# Reshaping a nanobody against an HPt domain-containing protein

The target is an HPt domain-containing protein: MALTQHHHIDLTLINGYLEALDIVVIQQMLDLYIQQSELNLTAINSAVVNADQKTWQEQCHKMKGSAASAGLSQVHQKLILLEKSTEDSEIKAQHLHELRLLNQQAVAAFQQWLKEQ

The starting nanobody, numbered sequentially along its chain: QVQLQESGGGLVQPGGSLRLSCAASGFDFSLNRVSWVRQAPGEGREWVSSIRIRKGTTYYDDSVKGRFTIARDNVKNTLYLLMDSLKSDDTAVYYCTTKVFSWGQFGLIEVWGQGTQVTVSS

The predicted pose of the binder on its target:
């Protein structure tokens, strides 16, 4: 059993979704999360480049909400830490790199979970 | 606008039959688990039956198994509860209910109909 899948996704939440909804809807939800998170990450990158604290906070906040509702626990926790950070652009760029990797891992774990259903 | 509307209730003698309807609008009914729930006066809600619409899998409470049949008509976006061998204990307001995912609220929301009264007179 791959323990990393359990850490990336909130199984209680997404099993609750599966009880109420057809799995086709859950795949659609994940697809929309992927699209929206890519937009958020692009805007966060621009905020780092431009030292734009307002955009950084707004986009981290939006992505935080989407990650929580999609059950991406580790992505959600990272964004809680990042949202109100006033660190300089070099440190924020490193955080963004880590966030991108974490998001890719979480999405992969969710996709693997869907295949097992 | 997501809505459910029940109909088909009425007054019936013990041993009689009724067919309840639940018409759905504002969402893709075929992608949901939909349930019938009943509530007698002064009592809590009691789950009766469910169906996963696309798969056709049905579930029944033991108290109605063999007497009630849940069925769907995907063309009309309508769910039915066929009730046979009705007993006085079946007297209740019958609701259909489901959960839909709302991106605006970013989560599941419950949708309930207004209910239809079934009365089994002794």
């Amino acid at each position: 059993m791959a323990l990393t899948q359990h850490h990336h996704i909130d199984l209680t939440l997404i099993n609750g979704y599966l009880e109420a909804l057809d799995i086709v809807v859950i795949q659609q939800m994940l697809d929309l999360y992927i699209q929206q998170s890519e937009l958020n990450l692009t805007a966060i990158n621009s905020a780092v480049v431009n030292a734009d604290q307002k955009t950084w906070q707004e986009q981290c906040h939006k992505m935080k909400g989407s990650a929580a509702s999609a059950g991406l626990s580790q992505v959600h926790q990272k964004l809680i830490l990042l949202e109100k950070s006033t660190e300089d652009s070099e440190i924020k760029a490193q955080h963004l790199h880590e966030l991108r990797l974490l998001n890719q891992q979480a999405v992969a774990a969710f996709q693997q979970w869907l295949k097992e259903q | 606008q997501v809505q459910l509307q029940e109909s088909g209730g009425g007054l019936v003698q013990p041993g009689g039959s009724l067919r309840l309807s639940c018409a759905a609008s504002g969402f893709d009914f075929s992608l949901n688990r939909v349930s019938w729930v009943r509530q007698a006066p002064g009592e809590g809600r009691e789950w009766v039956s469910s169906i996963r619409i696309r798969k056709g899998t049905t579930y029944y409470d033991d108290s109605v198994k063999g007497r009630f049949t849940i069925a769907r008509d995907n063309v009309k976006n309508t769910l039915y509860l066929l009730m046979d061998s009705l007993k006085s204990d079946d007297t209740a307001v019958y609701y259909c209910t489901t959960k839909v995912f709302s991106w605006g609220q970013f989560g599941l929301i419950e949708v309930w109909g207004q209910g239809t009264q079934v009365t089994v007179s002794s």

All structures and outcomes here are computed predictions, untested by experiment.

## CDR3 and CDR1 against the target's helices

Q: In the binder's CDR3, K99 rests on target A20, while F106 lies against target S66 and S69 and makes a backbone hydrogen bond to S69. With K to F at position 99 and F to Y at position 106, is predicted binding up, down or flat?

A: Flat, so the starting sequence remains the working design. F99 still meets A20, Y106 only grazes target Y17, and binder W103 trades target L32 for Y33 and S66. Gains and losses may cancel.

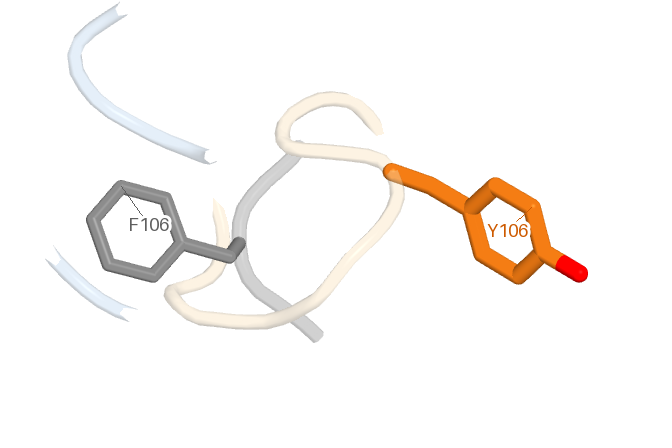
F to Y at position 106, with the old binder overlaid on the new pose, the old side chain gray and the new orange; target residues, blue in other close-ups, are too distant to draw. These views use one predicted model apiece and draw its polar contacts as dashes; the text goes by what most predictions agree on, which may be fewer bonds.

Q: In CDR1, L31 contacts target D22 and V25, and R33 forms a salt bridge with target E19. Their backbones hydrogen-bond to those of target D22 and A20, respectively. How does L to I at position 31 with R to F at position 33 stack up against the working design?

A: Behind it in predicted binding. The variant cannot be placed reliably on the target, so contacts cannot explain the loss or single out either mutation.

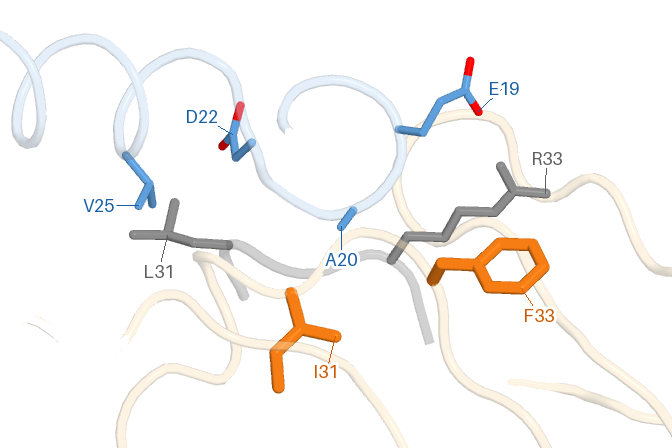
L to I at position 31 and R to F at position 33, with target E19, A20, D22 and V25.

Q: In CDR3, F101 touches target M29, and S102 has no lasting contact. Would F to W at position 101 and S to D at position 102 be worth keeping?

A: Yes, predicted binding improves greatly, and both enter the working design. W101 reaches target Y17, L21, M29 and S69, while D102 finds no steady partner. The larger ring plausibly covers more of this mostly hydrophobic patch, though this variant cannot separate the two mutations.

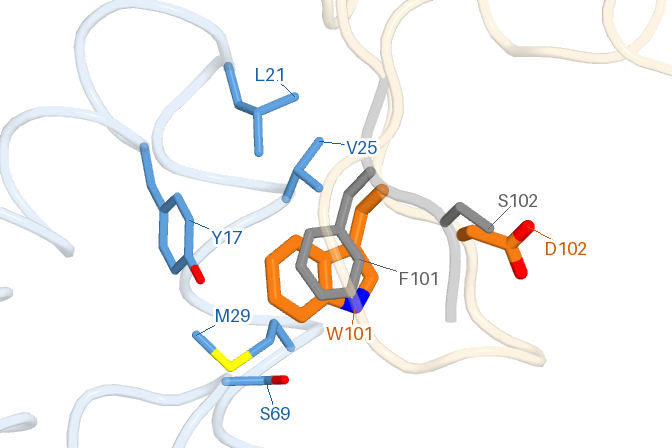
F to W at position 101 and S to D at position 102, with target Y17, L21, V25, M29 and S69.

Q: Binder W101 now spans target Y17, L21, M29 and S69. Does W to Y at position 101 reduce binding?

A: Yes, the prediction is weaker, and W101 stays. Y101 keeps all but S69, while binder F106 loses its contacts with target M29, L32 and Y33. Tryptophan may therefore also help seat the rest of the loop.

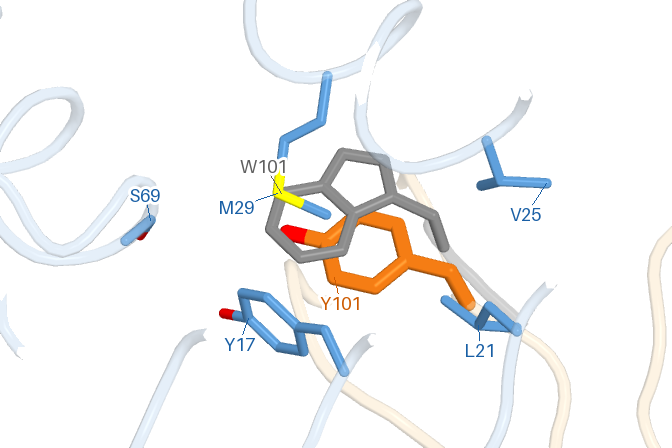
W to Y at position 101, with target Y17, L21, V25, M29 and S69.

## Around target A20, L21 and D22

Q: N32 in CDR1 only brushes target A20 and L21. How would binding shift with N to V at position 32?

A: It is predicted to strengthen, and V32 joins the working design. Valine touches the same pair just as lightly, while binder W101 exchanges target S69 for V25. Direct contacts explain little; a small nonpolar residue may help shape CDR1.

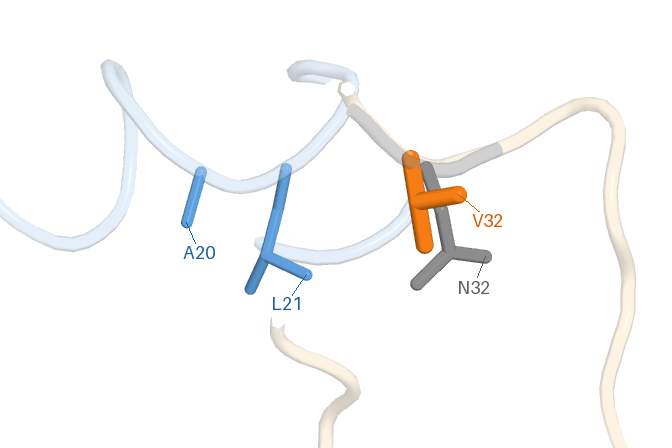
N to V at position 32, with target A20 and L21.

Q: Binder V32 sits at the edge of target A20 and L21. Does V to M at position 32 send predicted binding up or down, or leave it flat?

A: Down. M32 makes no stable contact, and its neighbors lose both backbone hydrogen bonds, to target A20 and D22, and the salt bridge to E19. Despite a few new contacts nearby, the longer side chain seems to push CDR1 out of alignment.

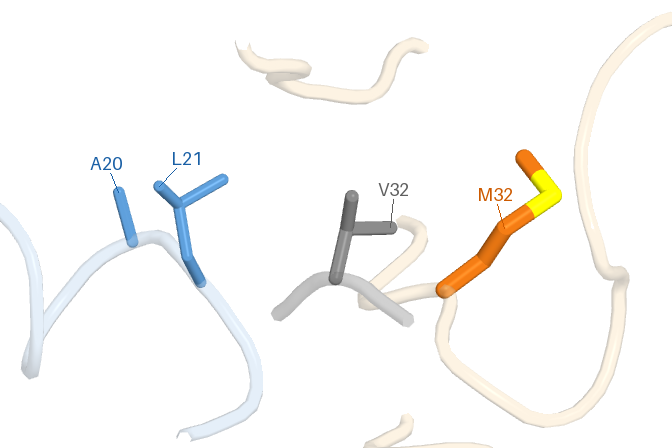
V to M at position 32, with target A20 and L21.

Q: With V32 in place, binder W101 covers target Y17, L21, V25 and M29. How does W to Y at position 101 compare with the working design now?

A: It trails in predicted binding. Y101 misses V25, and binder F106 again loses target M29, L32 and Y33. The repeat suggests that the two aromatic positions work together.

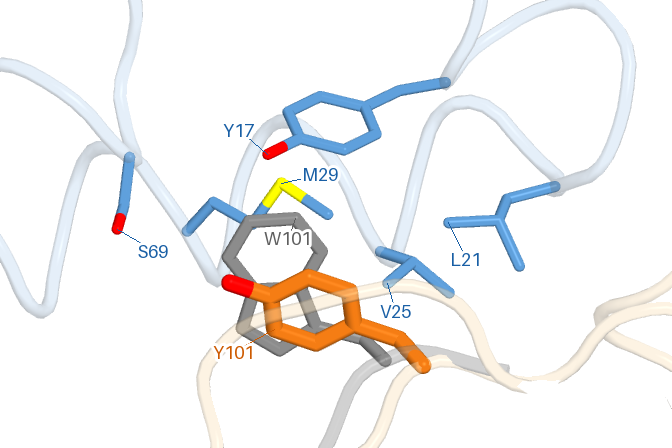
W to Y at position 101, beside target Y17, L21, V25, M29 and S69.

Q: R54 in CDR2 leans on D22, in a target loop, and forms a salt bridge with it. Would R to Y at position 54 be worth adopting?

A: No, predicted binding declines. Y54 still touches D22, but a neutral ring cannot form the salt bridge, which is the likely cost. Binder R52 also loses its hydrogen bond to the backbone of target L18.

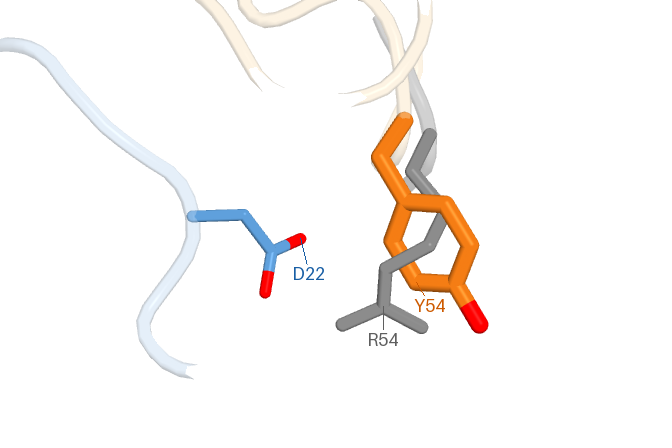
R to Y at position 54, with target D22.

## The helical face and the D22 loop

Q: Binder F106 nestles against target M29, L32, Y33, S66 and S69, with a backbone hydrogen bond to S69. Does F to I at position 106 reduce binding?

A: Yes, modelled binding falls. I106 only skims S69, the hydrogen bond disappears, and binder L108 loses target Y17. A shorter, branched side chain probably cannot span the surface that the flat ring covers.

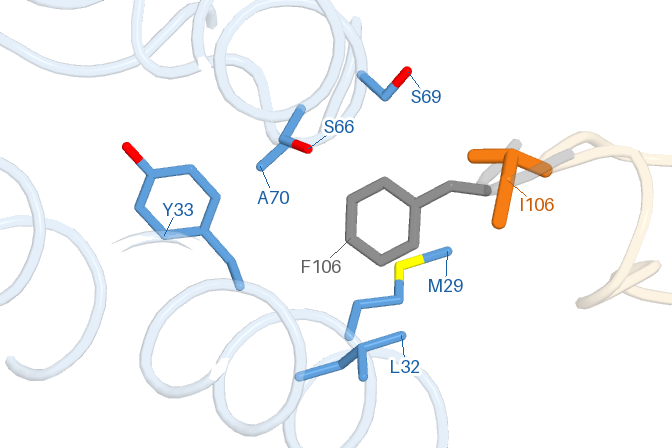
F to I at position 106, with target M29, L32, Y33, S66, S69 and A70.

Q: Binder L31 contacts target D22 and V25, while R52 in CDR2 hydrogen-bonds to the backbone of target L18 and E19. How would binding respond to L to F at position 31 and R to Y at position 52?

A: It is expected to weaken. F31 keeps leucine's contacts and adds target V24, but Y52 bonds only to E19. The lost hydrogen bond may outweigh the added packing, though either mutation could be responsible.

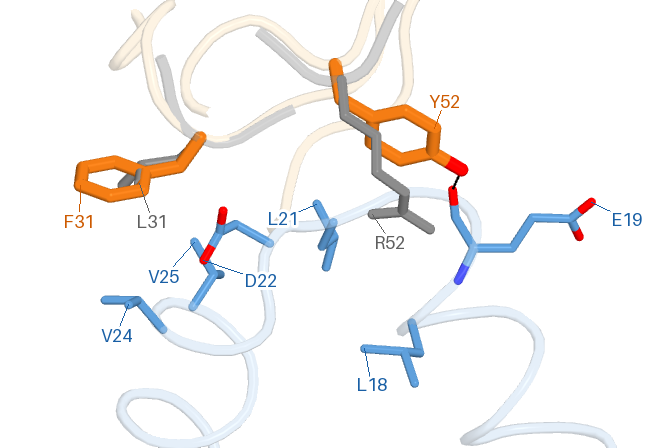
L to F at position 31 and R to Y at position 52, with target L18, E19, L21, D22, V24 and V25.

Q: Binder V32 lightly touches target A20 and L21, and binder R54 pairs with target D22. With V to I at position 32 and R to E at position 54, is predicted binding up, down or flat?

A: Sharply down, and no dependable bound arrangement emerges. Repulsion between glutamate and the acidic D22 is plausible, but extra bulk at position 32 may also contribute.

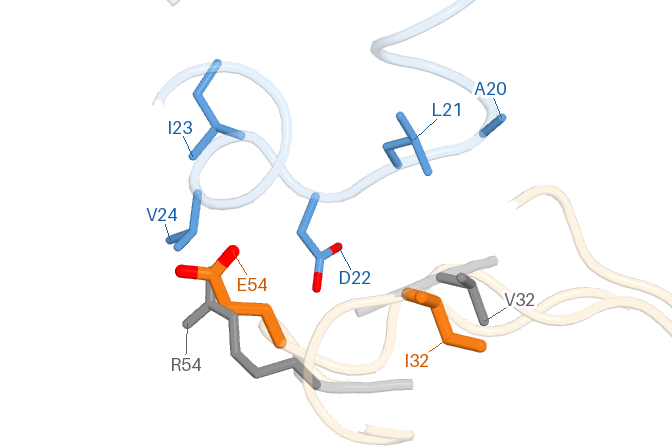
V to I at position 32 and R to E at position 54, with target A20, L21, D22, I23 and V24.

## The hydrophobic side chains of CDR3

Q: Binder F106 bridges target M29, L32 and Y33 on one side and S66 and S69 on the other. How does F to W at position 106 measure up to the working design?

A: It falls behind in predicted binding. W106 keeps the same partners and the backbone hydrogen bond, so the contacts do not explain the decline. The larger ring may fit less comfortably.

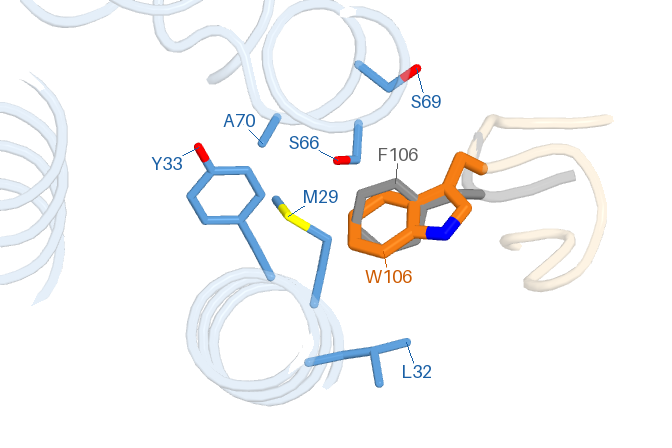
F to W at position 106, with target M29, L32, Y33, S66, S69 and A70.

Q: Binder F106 presents a nonpolar ring to that same patch, including target M29, L32 and Y33. Would F to Y at position 106, on its own, be worth keeping?

A: No, predicted binding drops steeply. Y106 touches only target S69, suggesting that the site accommodates the added hydroxyl poorly. This mutation was tolerated alongside K to F at position 99, perhaps because the starting F106 had less contact to lose.

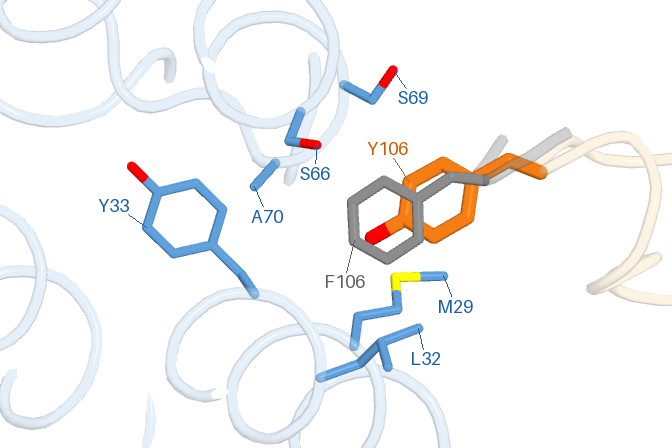
F to Y at position 106, with target M29, L32, Y33, S66, S69 and A70.

Q: Binder W101 lies across target Y17, L21, V25 and M29. Does W to L at position 101 reduce binding?

A: Yes, the predicted loss is large. L101 reaches only V25, and binder F106 loses target Y33 and S66. Hydrophobic character alone appears insufficient without a broad aromatic surface.

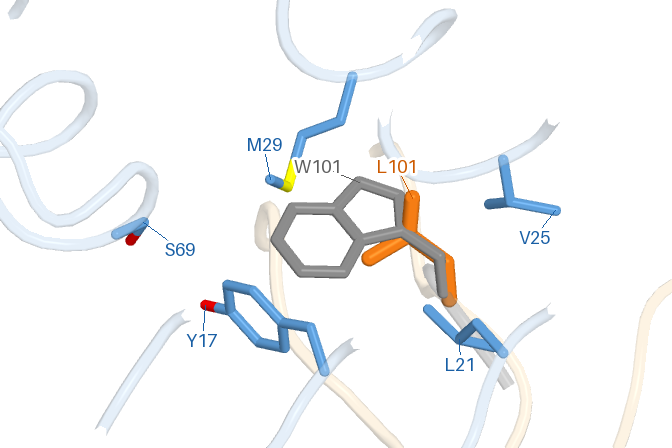
W to L at position 101, with target Y17, L21, V25, M29 and S69.

Q: Binder L108 tucks against target Y17, A20 and L21. How would binding shift with L to W at position 108?

A: It is predicted to weaken greatly. The variant's placement is too uncertain to read contacts from. One possibility is that tryptophan crowds binder W101, which already uses target Y17 and L21.

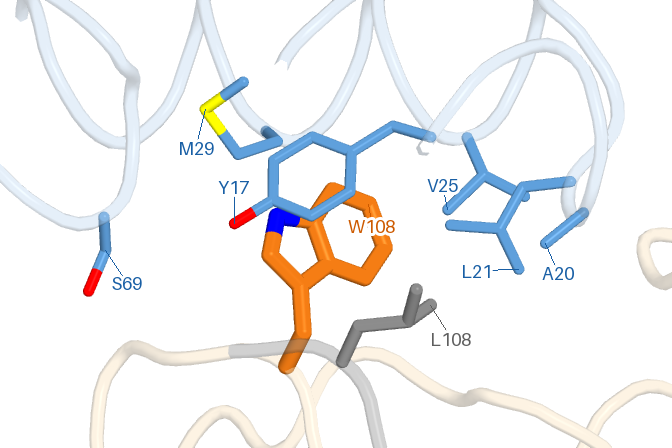
L to W at position 108, with target Y17, A20, L21, V25, M29 and S69.

## The polar contacts of CDR2

Q: Binder R54 meets target D22 through packing and a salt bridge. With R to K at position 54, is predicted binding up, down or flat?

A: Up, and K54 enters the working design. Lysine preserves both interactions, so the contacts leave the gain unexplained. Its more compact charged group may suit the space beside D22.

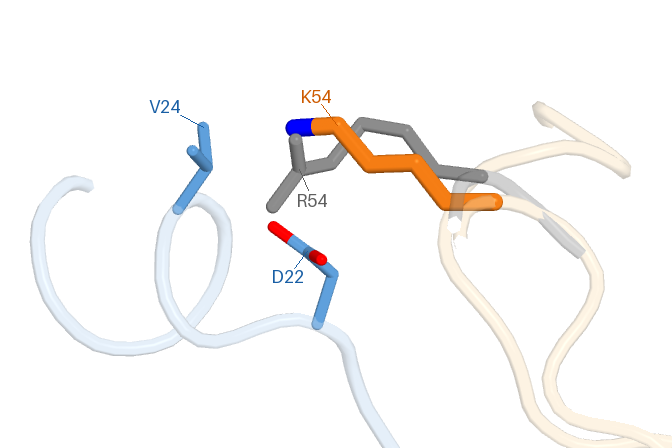
R to K at position 54, with target D22 and V24.

Q: Binder K54 now holds the salt bridge to target D22, while T58 in CDR2 has no consistent target partner. How does K to L at position 54 with T to I at position 58 stack up against the working design?

A: Behind it, according to the prediction. L54 scarcely reaches D22, and I58 gains no steady contact. The mutations are not separated, but losing the positive charge fits the other declines at position 54.

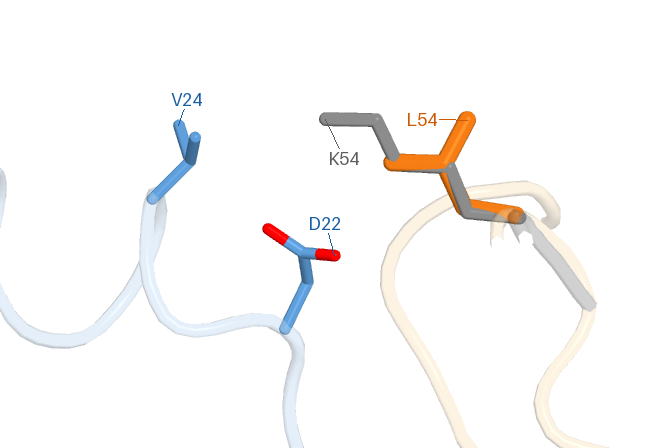
K to L at position 54, with target D22 and V24.

Q: Binder R52 hydrogen-bonds to the backbone of target L18, E19 and L21. Would R to S at position 52 be worth adopting?

A: No, computed binding declines. S52 makes no lasting contact, although binder I53 now settles against target L21 and D22. Serine is probably too short to reach the backbone carbonyls where the target's helix ends.

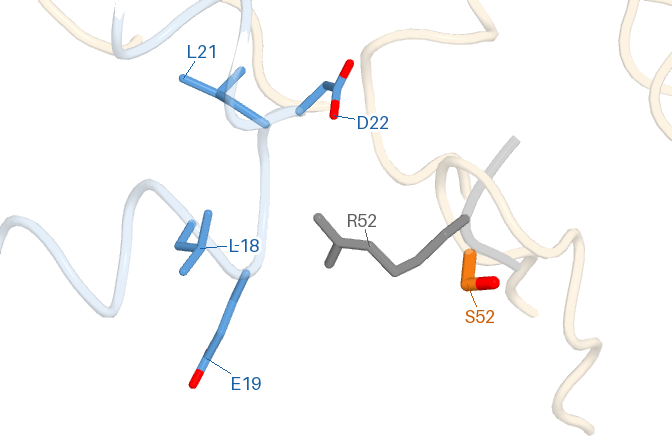
R to S at position 52, with target L18, E19, L21 and D22.

## The whole interface

The best design is predicted to bind far better than the start, with a confidently modelled interface. It carries N to V at position 32, R to K at position 54, F to W at position 101 and S to D at position 102.

Its sequence is: QVQLQESGGGLVQPGGSLRLSCAASGFDFSLVRVSWVRQAPGEGREWVSSIRIKKGTTYYDDSVKGRFTIARDNVKNTLYLLMDSLKSDDTAVYYCTTKVWDWGQFGLIEVWGQGTQVTVSS

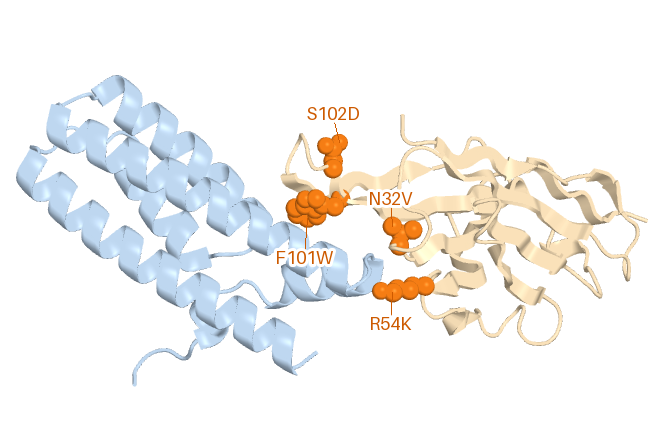
The final complex, with the target pale blue, the binder pale orange and the side chains that differ from the start as orange spheres.

The predictions favor closely fitted hydrophobic side chains in CDR3: tryptophan at 101 over target Y17, L21, V25 and M29, phenylalanine at 106 against target M29, L32, Y33, S66 and S69, and leucine at 108 beside target Y17, A20 and L21. Binder W103 adds packing on target Q28, M29 and L32 but is never varied, and the contribution of binder D102 is unresolved.

Around the target's loop, they favor a positive charge at binder position 54, preferably lysine, facing D22, and arginine at 52 to bond with the target's backbone. A small nonpolar valine suits position 32, between the binder residues that make backbone hydrogen bonds to target A20 and D22.

They argue against smaller side chains at 101, isoleucine, tryptophan or especially tyrosine at 106, extra bulk at 32 or 108, a short residue at 52, and a neutral or acidic one at 54.